Mutations in a minibinder for the tail terminator protein

Target sequence (tail terminator): MPTAEQITTFLTDERAQDIMDTASYGGITYWATEPTDEERAGFPDDKKWIIVEGSAPHPLFPFDDEREVHGVHFLNADDIRTAYGKLLDLDQKYVNREYHGYILDSWLERTEKDGIETGNIDAGTADVIVQVAIFNEVRYG

Starting binder (67 residues): MDPEAISKGFTPEQRARFYKLVRNVELGQGVLEQYKDDPDAALRAELIRVFERIVRRLMRFLRKVLQ

The predicted pose of the binder on its target:
């Protein structure tokens, strides 16, 4: 089991940003929506990313004009590290063997220069990491 | 299912909300029918997800009101 110090060393701020970029570009769009200026106004100084759990109107459904918000969540790189560490646990119960394998591979393929190998973390795997960071479960998908 | 029978104890606000949600499900079914043979499989999957959300919104309303 990697220590929190080891995870911090290899899941750098840049790698956490990679995970968040991957999640935002399609991984989480089925359960999260773009924040409004009003929702951004509560952004804590020690957080870096905002995730709005909810949905916005779809252009092909103009009669459904409601925006839903189930929660406004704020994350920093340490939140991502904590979730990643939970998912590295060999006894973890968040995901199946396939997704667990992608997370393990990202750790096993880490280098001192570049940190964890985020090439193993596709949109679905990034989605899982974000959900564990927010909910401590995979709530959606 | 009979919307009038289901909504028989609703406040005026609840009844208006209920009929809007039912109408949105009916219109959403029409969107799915319009695109059912569209060659873009990703689009069809996306529209199904939106429709399922519309249905869940109605079911969530009913659960809350009919507790």
């Amino acid at each position: 089991m990697p220590t929190a110090e080891q995870i911090t060393t290899f899941l750098t701020d840049e790698r956490a940003q990679d995970i968040m970029d991957t999640a935002s570009y399609g991984g989480i769009t089925y359960w999260a929506t773009e924040p409004t200026d009003e929702e951004r106004a509560g952004f804590p100084d020690d957080k870096k990313w905002i995730i709005v759990e909810g949905s916005a109107p779809h252009p092909l459904f103009p009669f459904d004009d409601e925006r839903e918000v189930h929660g406004v969540h704020f994350l920093n790189a340490d939140d991502i590290r904590t979730a990643y560490g939970k998912l590295l646990d060999l006894d973890q119960k968040y995901v199946n063997r396939e997704y667990h394998g992608y997370i393990l591979d990202s750790w096993l393929e880490r280098t001192e220069k570049d940190g964890i190998e985020t090439g193993n973390i596709d949109a679905g795997t990034a989605d899982v990491i974000v959900q564990v960071a927010i909910f401590n479960e995979v709530r959606y998908g | 299912m009979d919307p009038e029978a289901i909504s028989k104890g609703f406040t005026p606000e609840q009844r208006a909300r209920f009929y809007k949600l039912v109408r949105n499900v009916e219109l959403g079914q029409g969107v799915l029918e319009q695109y059912k043979d569209d060659p873009d499989a990703a689009l069809r999957a996306e529209l199904i997800r939106v429709f399922e959300r519309i249905v869940r919104r109605l079911m969530r309303f009913l659960r809350k009101v009919l507790q």

The site centers on a target loop carrying H58, L60, F61 and F63, followed by the acidic D64, D65, E66 and E68. Binder helices 2 and 3 cover the loop's hydrophobic side chains and face the acids with arginine and lysine. All structures and binding effects here are computed, and none is measured. Each candidate mutates the parent sequence, the best binder up to that point.

Candidate 1. For L to V at position 27 with R to L at position 53, predicted binding to the target is far lower. In the parent, binder L27 rests against target F63, while binder R53 hydrogen-bonds to target S55 and the backbone of A56. Valine has less reach and leucine cannot form those bonds, so either could be responsible. The candidate has no reliable docked arrangement, and the parent stays.

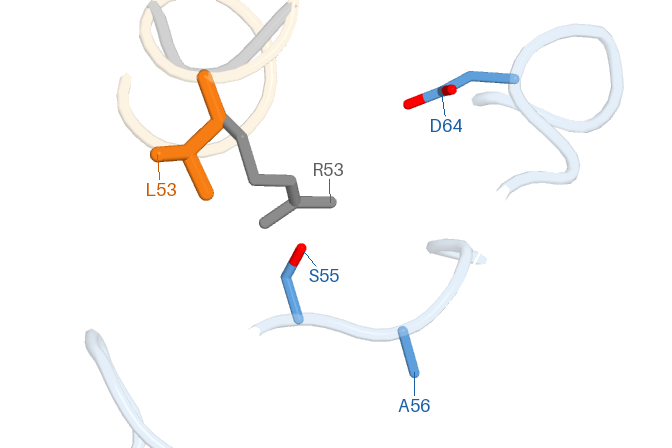
R to L at position 53, laid onto the parent pose near target S55, A56 and D64, with the old side chain gray, the new one orange and target residues blue. Each close-up shows one of several predicted models, with close polar atoms joined by dashes; a bond that most other predictions lack is treated as absent in the text.

Candidate 2. Predicted binding after L to Y at position 27 is far worse than that of the parent sequence. No trustworthy pose emerges, so the tyrosine's contacts are unknown. The space beside target F63 may suit leucine better than a larger, rigid ring with a polar tip. Leucine is kept.

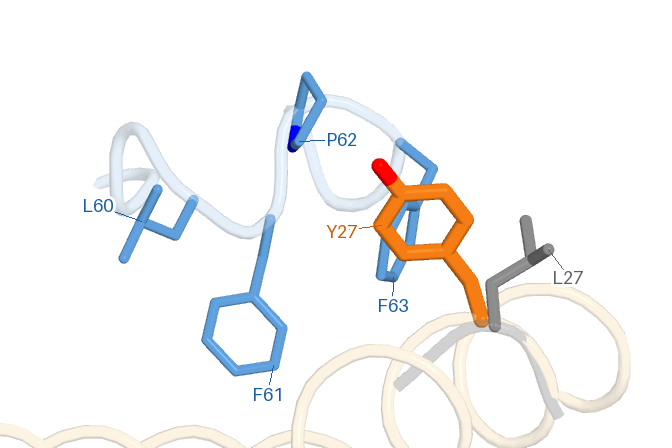
L to Y at position 27, laid onto the parent pose beside target L60, F61, P62 and F63.

Candidate 3. With E to Y at position 46, the modelled complex seems much more loosely bound. Binder E46 on helix 3 lies against target H58 and hydrogen-bonds to it. The tyrosine variant cannot be placed with confidence, which suggests that a bulky ring is a poor substitute for a flexible carboxylate next to this histidine. Glutamate remains.

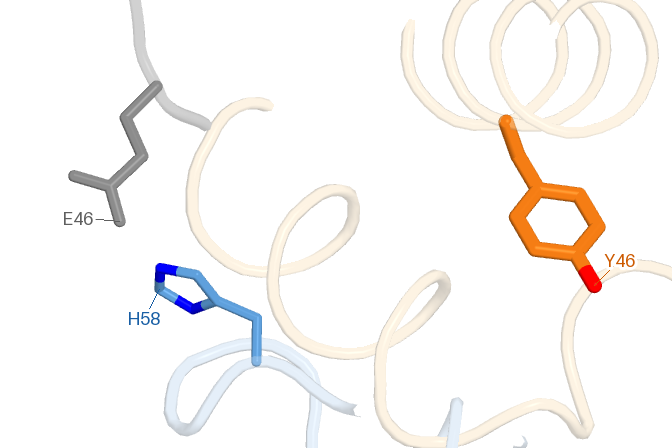
E to Y at position 46, laid onto the parent pose next to target H58.

Candidate 4. One would expect the variant with R to L at position 17, K to F at position 20 and L to N at position 43 to bind much more weakly than the parent. Binder R17 forms a salt bridge with target E66, and K20 with target D65 and E66, while binder L43 only grazes target L60. Removing positive charge opposite an acidic stretch is a plausible cost, but the mutations are not separated and the docking is uncertain. None is kept.

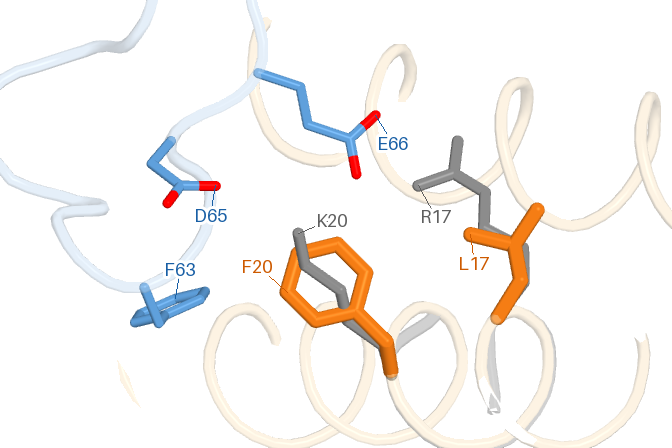
K to F at position 20 and R to L at position 17, laid onto the parent pose near target F63, D65 and E66.

Candidate 5. For R to N at position 56 with R to K at position 57, predicted binding is higher. Binder R56 has no lasting contact, whereas N56 hydrogen-bonds to the backbone of target Y30 and touches target Y140. Binder R57 pairs with target D64 and E68; K57 keeps the D64 bridge, leans on E68, and hydrogen-bonds to target S55 and the E66 backbone.

Other contacts shift too. Binder R17 switches from target E66 to E68, and binder R49 and E52 meet target T29 and Y30, respectively. Binder K20 loses its bridge to target D65, and binder R53 its bond to target S55. The shorter side chains may let helix 3 settle against the Y30 loop, though neither can be credited alone. This becomes the parent.

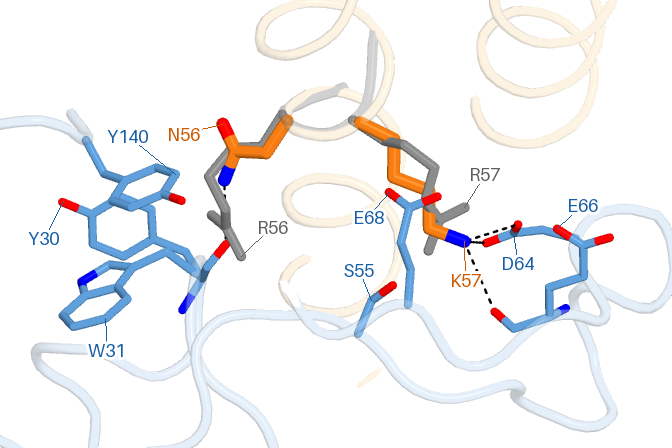
R to K at position 57 and R to N at position 56, with the old binder laid onto the new pose near target Y30, S55, D64, E66, E68 and Y140.

Candidate 6. Predicted binding after G to R at position 28, V to I at position 31 and F to M at position 51 is far worse than the parent's. Binder V31 sits against target F61 and F63; binder G28 brushes both rings, and F51 brushes F61. Arginine may crowd this hydrophobic patch, but with three mutations and no dependable pose, that is only a guess. The parent is unchanged.

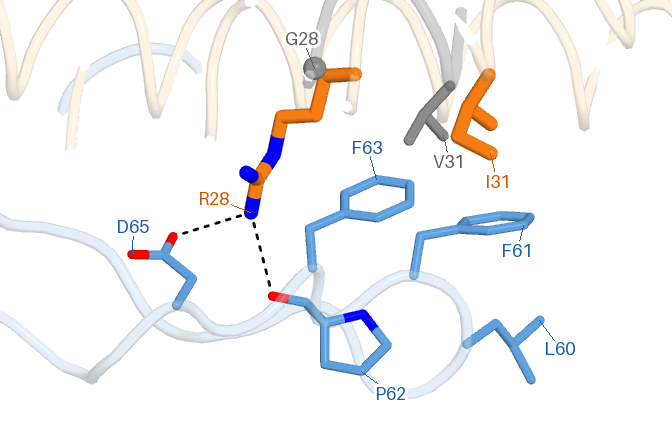
G to R at position 28 and V to I at position 31, near target L60, F61 and F63.

Candidate 7. With L to F at position 27, E to D at position 46 and E to I at position 52, the modelled complex seems far more loosely bound. These binder positions touch target F63, H58 and Y30, respectively, in the parent, and the candidate finds no convincing placement. Phenylalanine may share tyrosine's problem of bulk, and aspartate may fall short of the histidine. All are discarded.

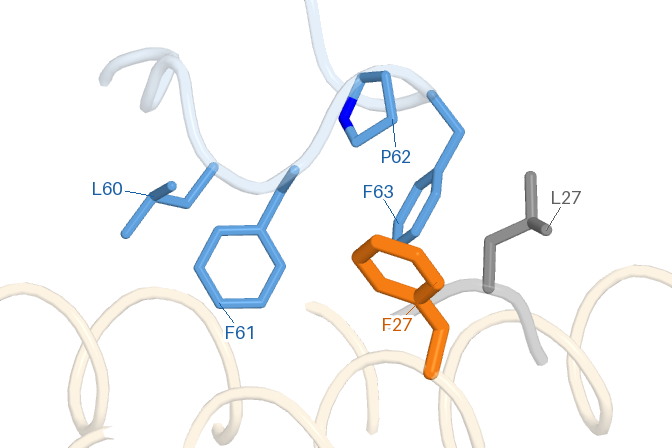
L to F at position 27, beside target L60, F61, P62 and F63.

Candidate 8. The variant with L to G at position 27, Y to F at position 35 and E to R at position 52 is expected to bind far more weakly. Glycine removes the side chain covering target F63 and tends to destabilize helices. Binder Y35, against target L60, loses its hydroxyl, and the charge beside target Y30 reverses. The pose is too uncertain to tell these effects apart, and the parent stands.

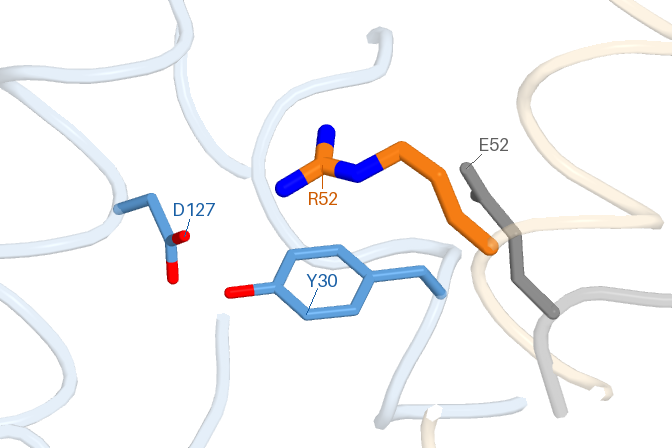
E to R at position 52, near target Y30 and D127.

Candidate 9. For N to E at position 24 with V to I at position 31, predicted binding is lower. Binder E24 still touches target F63, and I31 still covers target F61 and F63. However, the new carboxylate lies close to target D64, and binder K57 loses its hydrogen bonds to target S55 and the E66 backbone. Charge repulsion is a likely contributor, although isoleucine's extra bulk may also matter. Neither is carried forward.

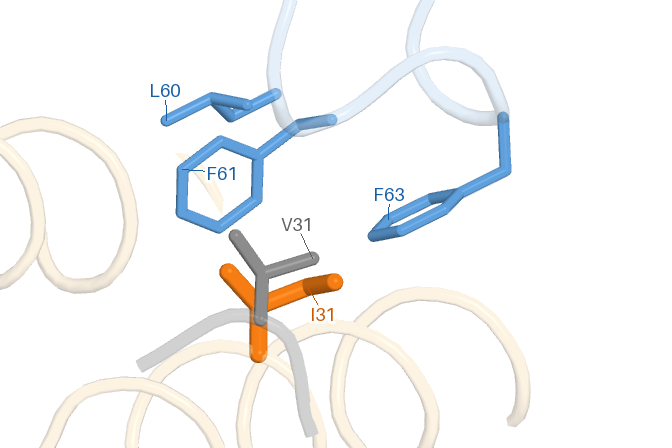
V to I at position 31, against target L60, F61 and F63.

Candidate 10. Predicted binding after N to V at position 24, E to N at position 46 and R to S at position 60 is much worse than the parent's. Despite nearby target R139, binder R60 in the parent forms a salt bridge with target E53 and hydrogen-bonds to target H70 and Y140. Serine is probably too short to replace it. The contacts with target F63 and H58 are also at stake, and no credible pose is available to apportion the loss. The parent stays.

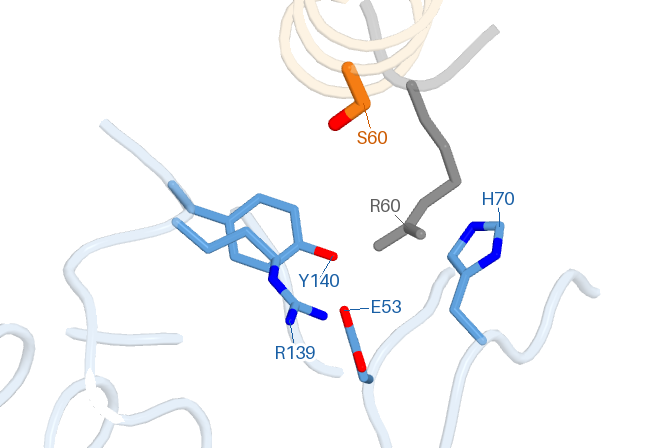
R to S at position 60, near target E53, H70, R139 and Y140.

Candidate 11. With Y to F at position 35, E to P at position 46 and R to K at position 53, the modelled complex seems much looser. In the parent, binder R53 now hydrogen-bonds to the backbone of target T29 and lies along target Y30 and S55. Proline gives up the bond to target H58 and may distort helix 3. Since the binder does not dock reliably, the two milder mutations cannot be judged. The set is dropped.

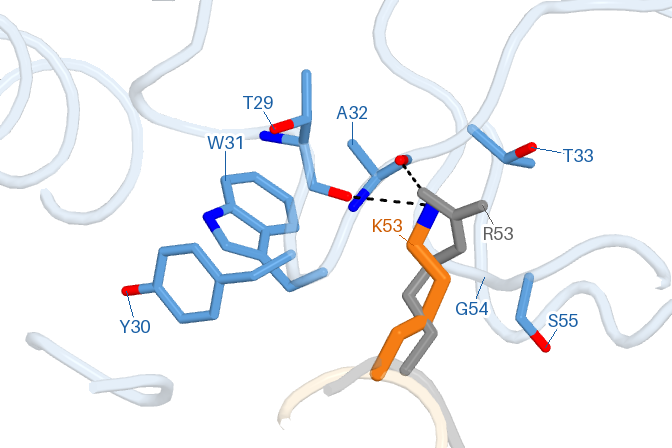
R to K at position 53, near target T29, Y30 and S55.

Candidate 12. One would expect the variant with Q to E at position 34, R to Q at position 53 and L to R at position 66 to bind more tightly than the parent. Binder Q53 preserves arginine's bond to the target T29 backbone and its contact with target Y30 and S55, so a charge appears unnecessary there. Binder positions 34 and 66 have no persistent target contact before or after. Binder K57 gains a salt bridge with target E68, which may help but cannot be traced to one mutation. All three enter the parent.

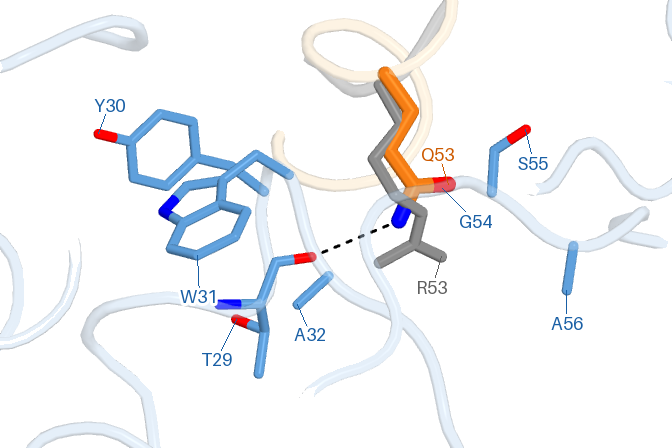
R to Q at position 53, near target T29, Y30 and S55.

Candidate 13. For L to I at position 27, G to S at position 28 and V to A at position 50, predicted binding is far lower. Binder I27 still meets target F63, S28 touches target F61, and A50 remains against target H58 and F61. Around them, binder L47 gains target H58, I54 trades target D64 for F63, V31 loses target F63, and K57 loses its bond to the target E66 backbone. The rearrangement suggests a poorer fit, though the contacts do not fully explain so large a drop. The parent is retained.

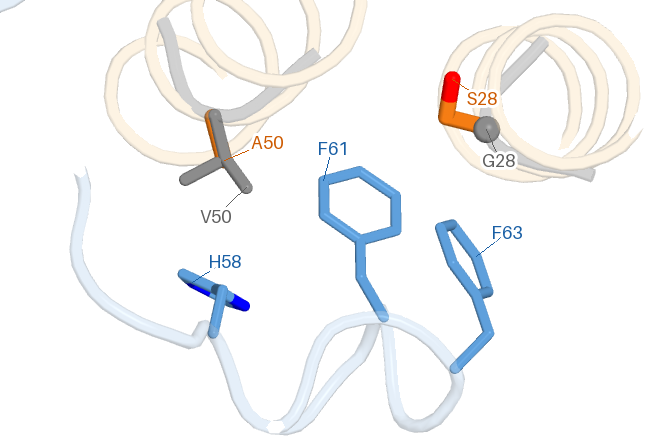
V to A at position 50 and G to S at position 28, near target H58, F61 and F63.

Candidate 14. Predicted binding after E to M at position 52 is better than that of the parent sequence. Both side chains lie against target Y30, and no other contact changes. Methionine's flexible, nonpolar chain probably suits the aromatic ring better than a carboxylate, which is costly to shield from water. M52 joins the parent.

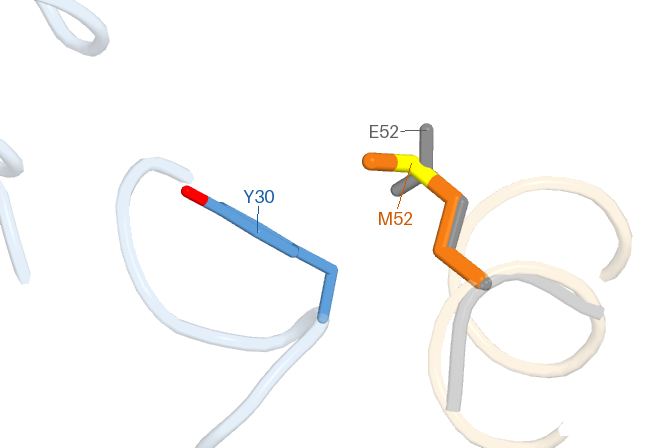
E to M at position 52, against target Y30.

Candidate 15. With G to M at position 28 and N to F at position 56, the modelled complex seems far more loosely bound. Phenylalanine cannot make the side-chain hydrogen bond from binder N56 to the target Y30 backbone, and methionine adds bulk near target F61 and F63. Either could account for the lack of a well-defined pose. Neither is kept.

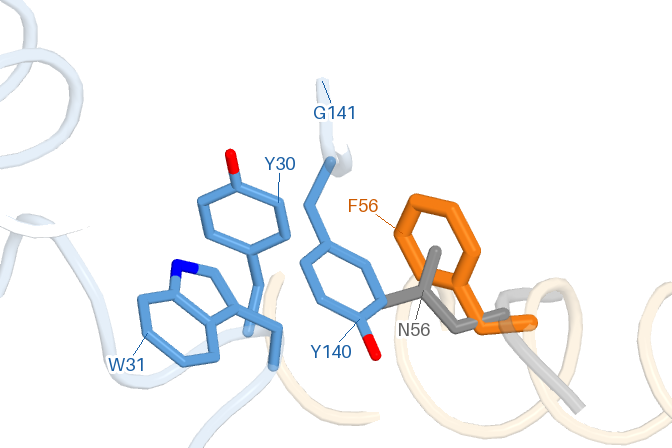
N to F at position 56, near target Y30, W31 and Y140.

Candidate 16. The variant with Q to N at position 53 is expected to bind more weakly than the parent. Binder N53 still touches target Y30 and S55, but hydrogen-bonds to the backbones of target Y30 and G54 instead of T29. The amide is the same and one methylene shorter, so reach to T29 may be what matters. Glutamine stays.

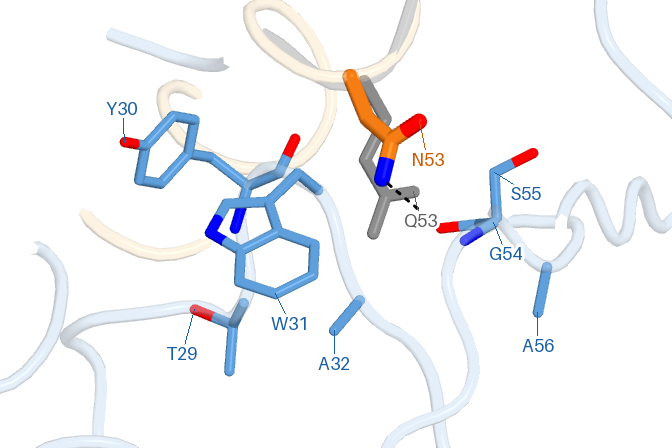
Q to N at position 53, near target T29, Y30, G54 and S55.

The best design is candidate 14, which carries E34, M52, Q53, N56, K57 and R66. Its modelled interface is confident, and it is predicted to bind far better than the starting binder.

Final sequence: MDPEAISKGFTPEQRARFYKLVRNVELGQGVLEEYKDDPDAALRAELIRVFMQIVNKLMRFLRKVRQ

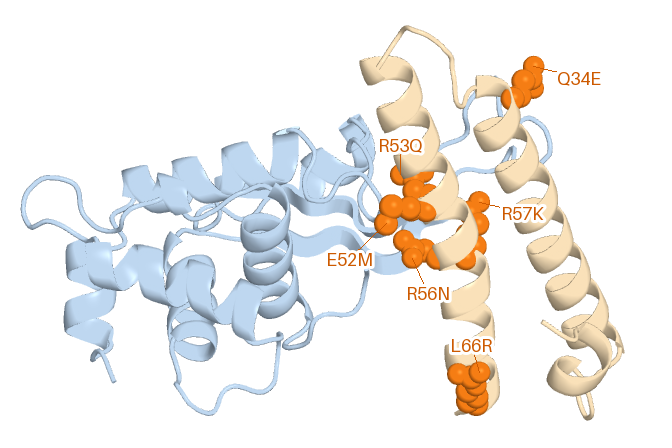
The final complex, with the target pale blue, the binder pale orange and side chains that differ from the start as orange spheres.

The predictions favor a closely fitted, mostly hydrophobic surface over target L60, F61 and F63, supplied by binder L27, V31, Y35, L47, V50 and I54. Leucine at 27 and glutamate at 46, the partner of target H58, look especially worth preserving: every candidate replacing either is predicted to be much worse, although only the tyrosines are tested alone.

At the target's T29 and Y30 loop, the predictions favor nonpolar methionine at binder position 52 and backbone-bonding amides, glutamine at 53 and asparagine at 56, with R49 alongside. The acidic residues are met by positive side chains: binder K57 for target D64 and E68, binder R17 for target E68, and binder R60 for target E53. The predictions disfavor tyrosine at 27 or 46 and a shorter amide at 53. On the weaker evidence of combined mutations, they also argue against a side chain at 28, an acid at 24, and removing the positive charges opposite the target's acids.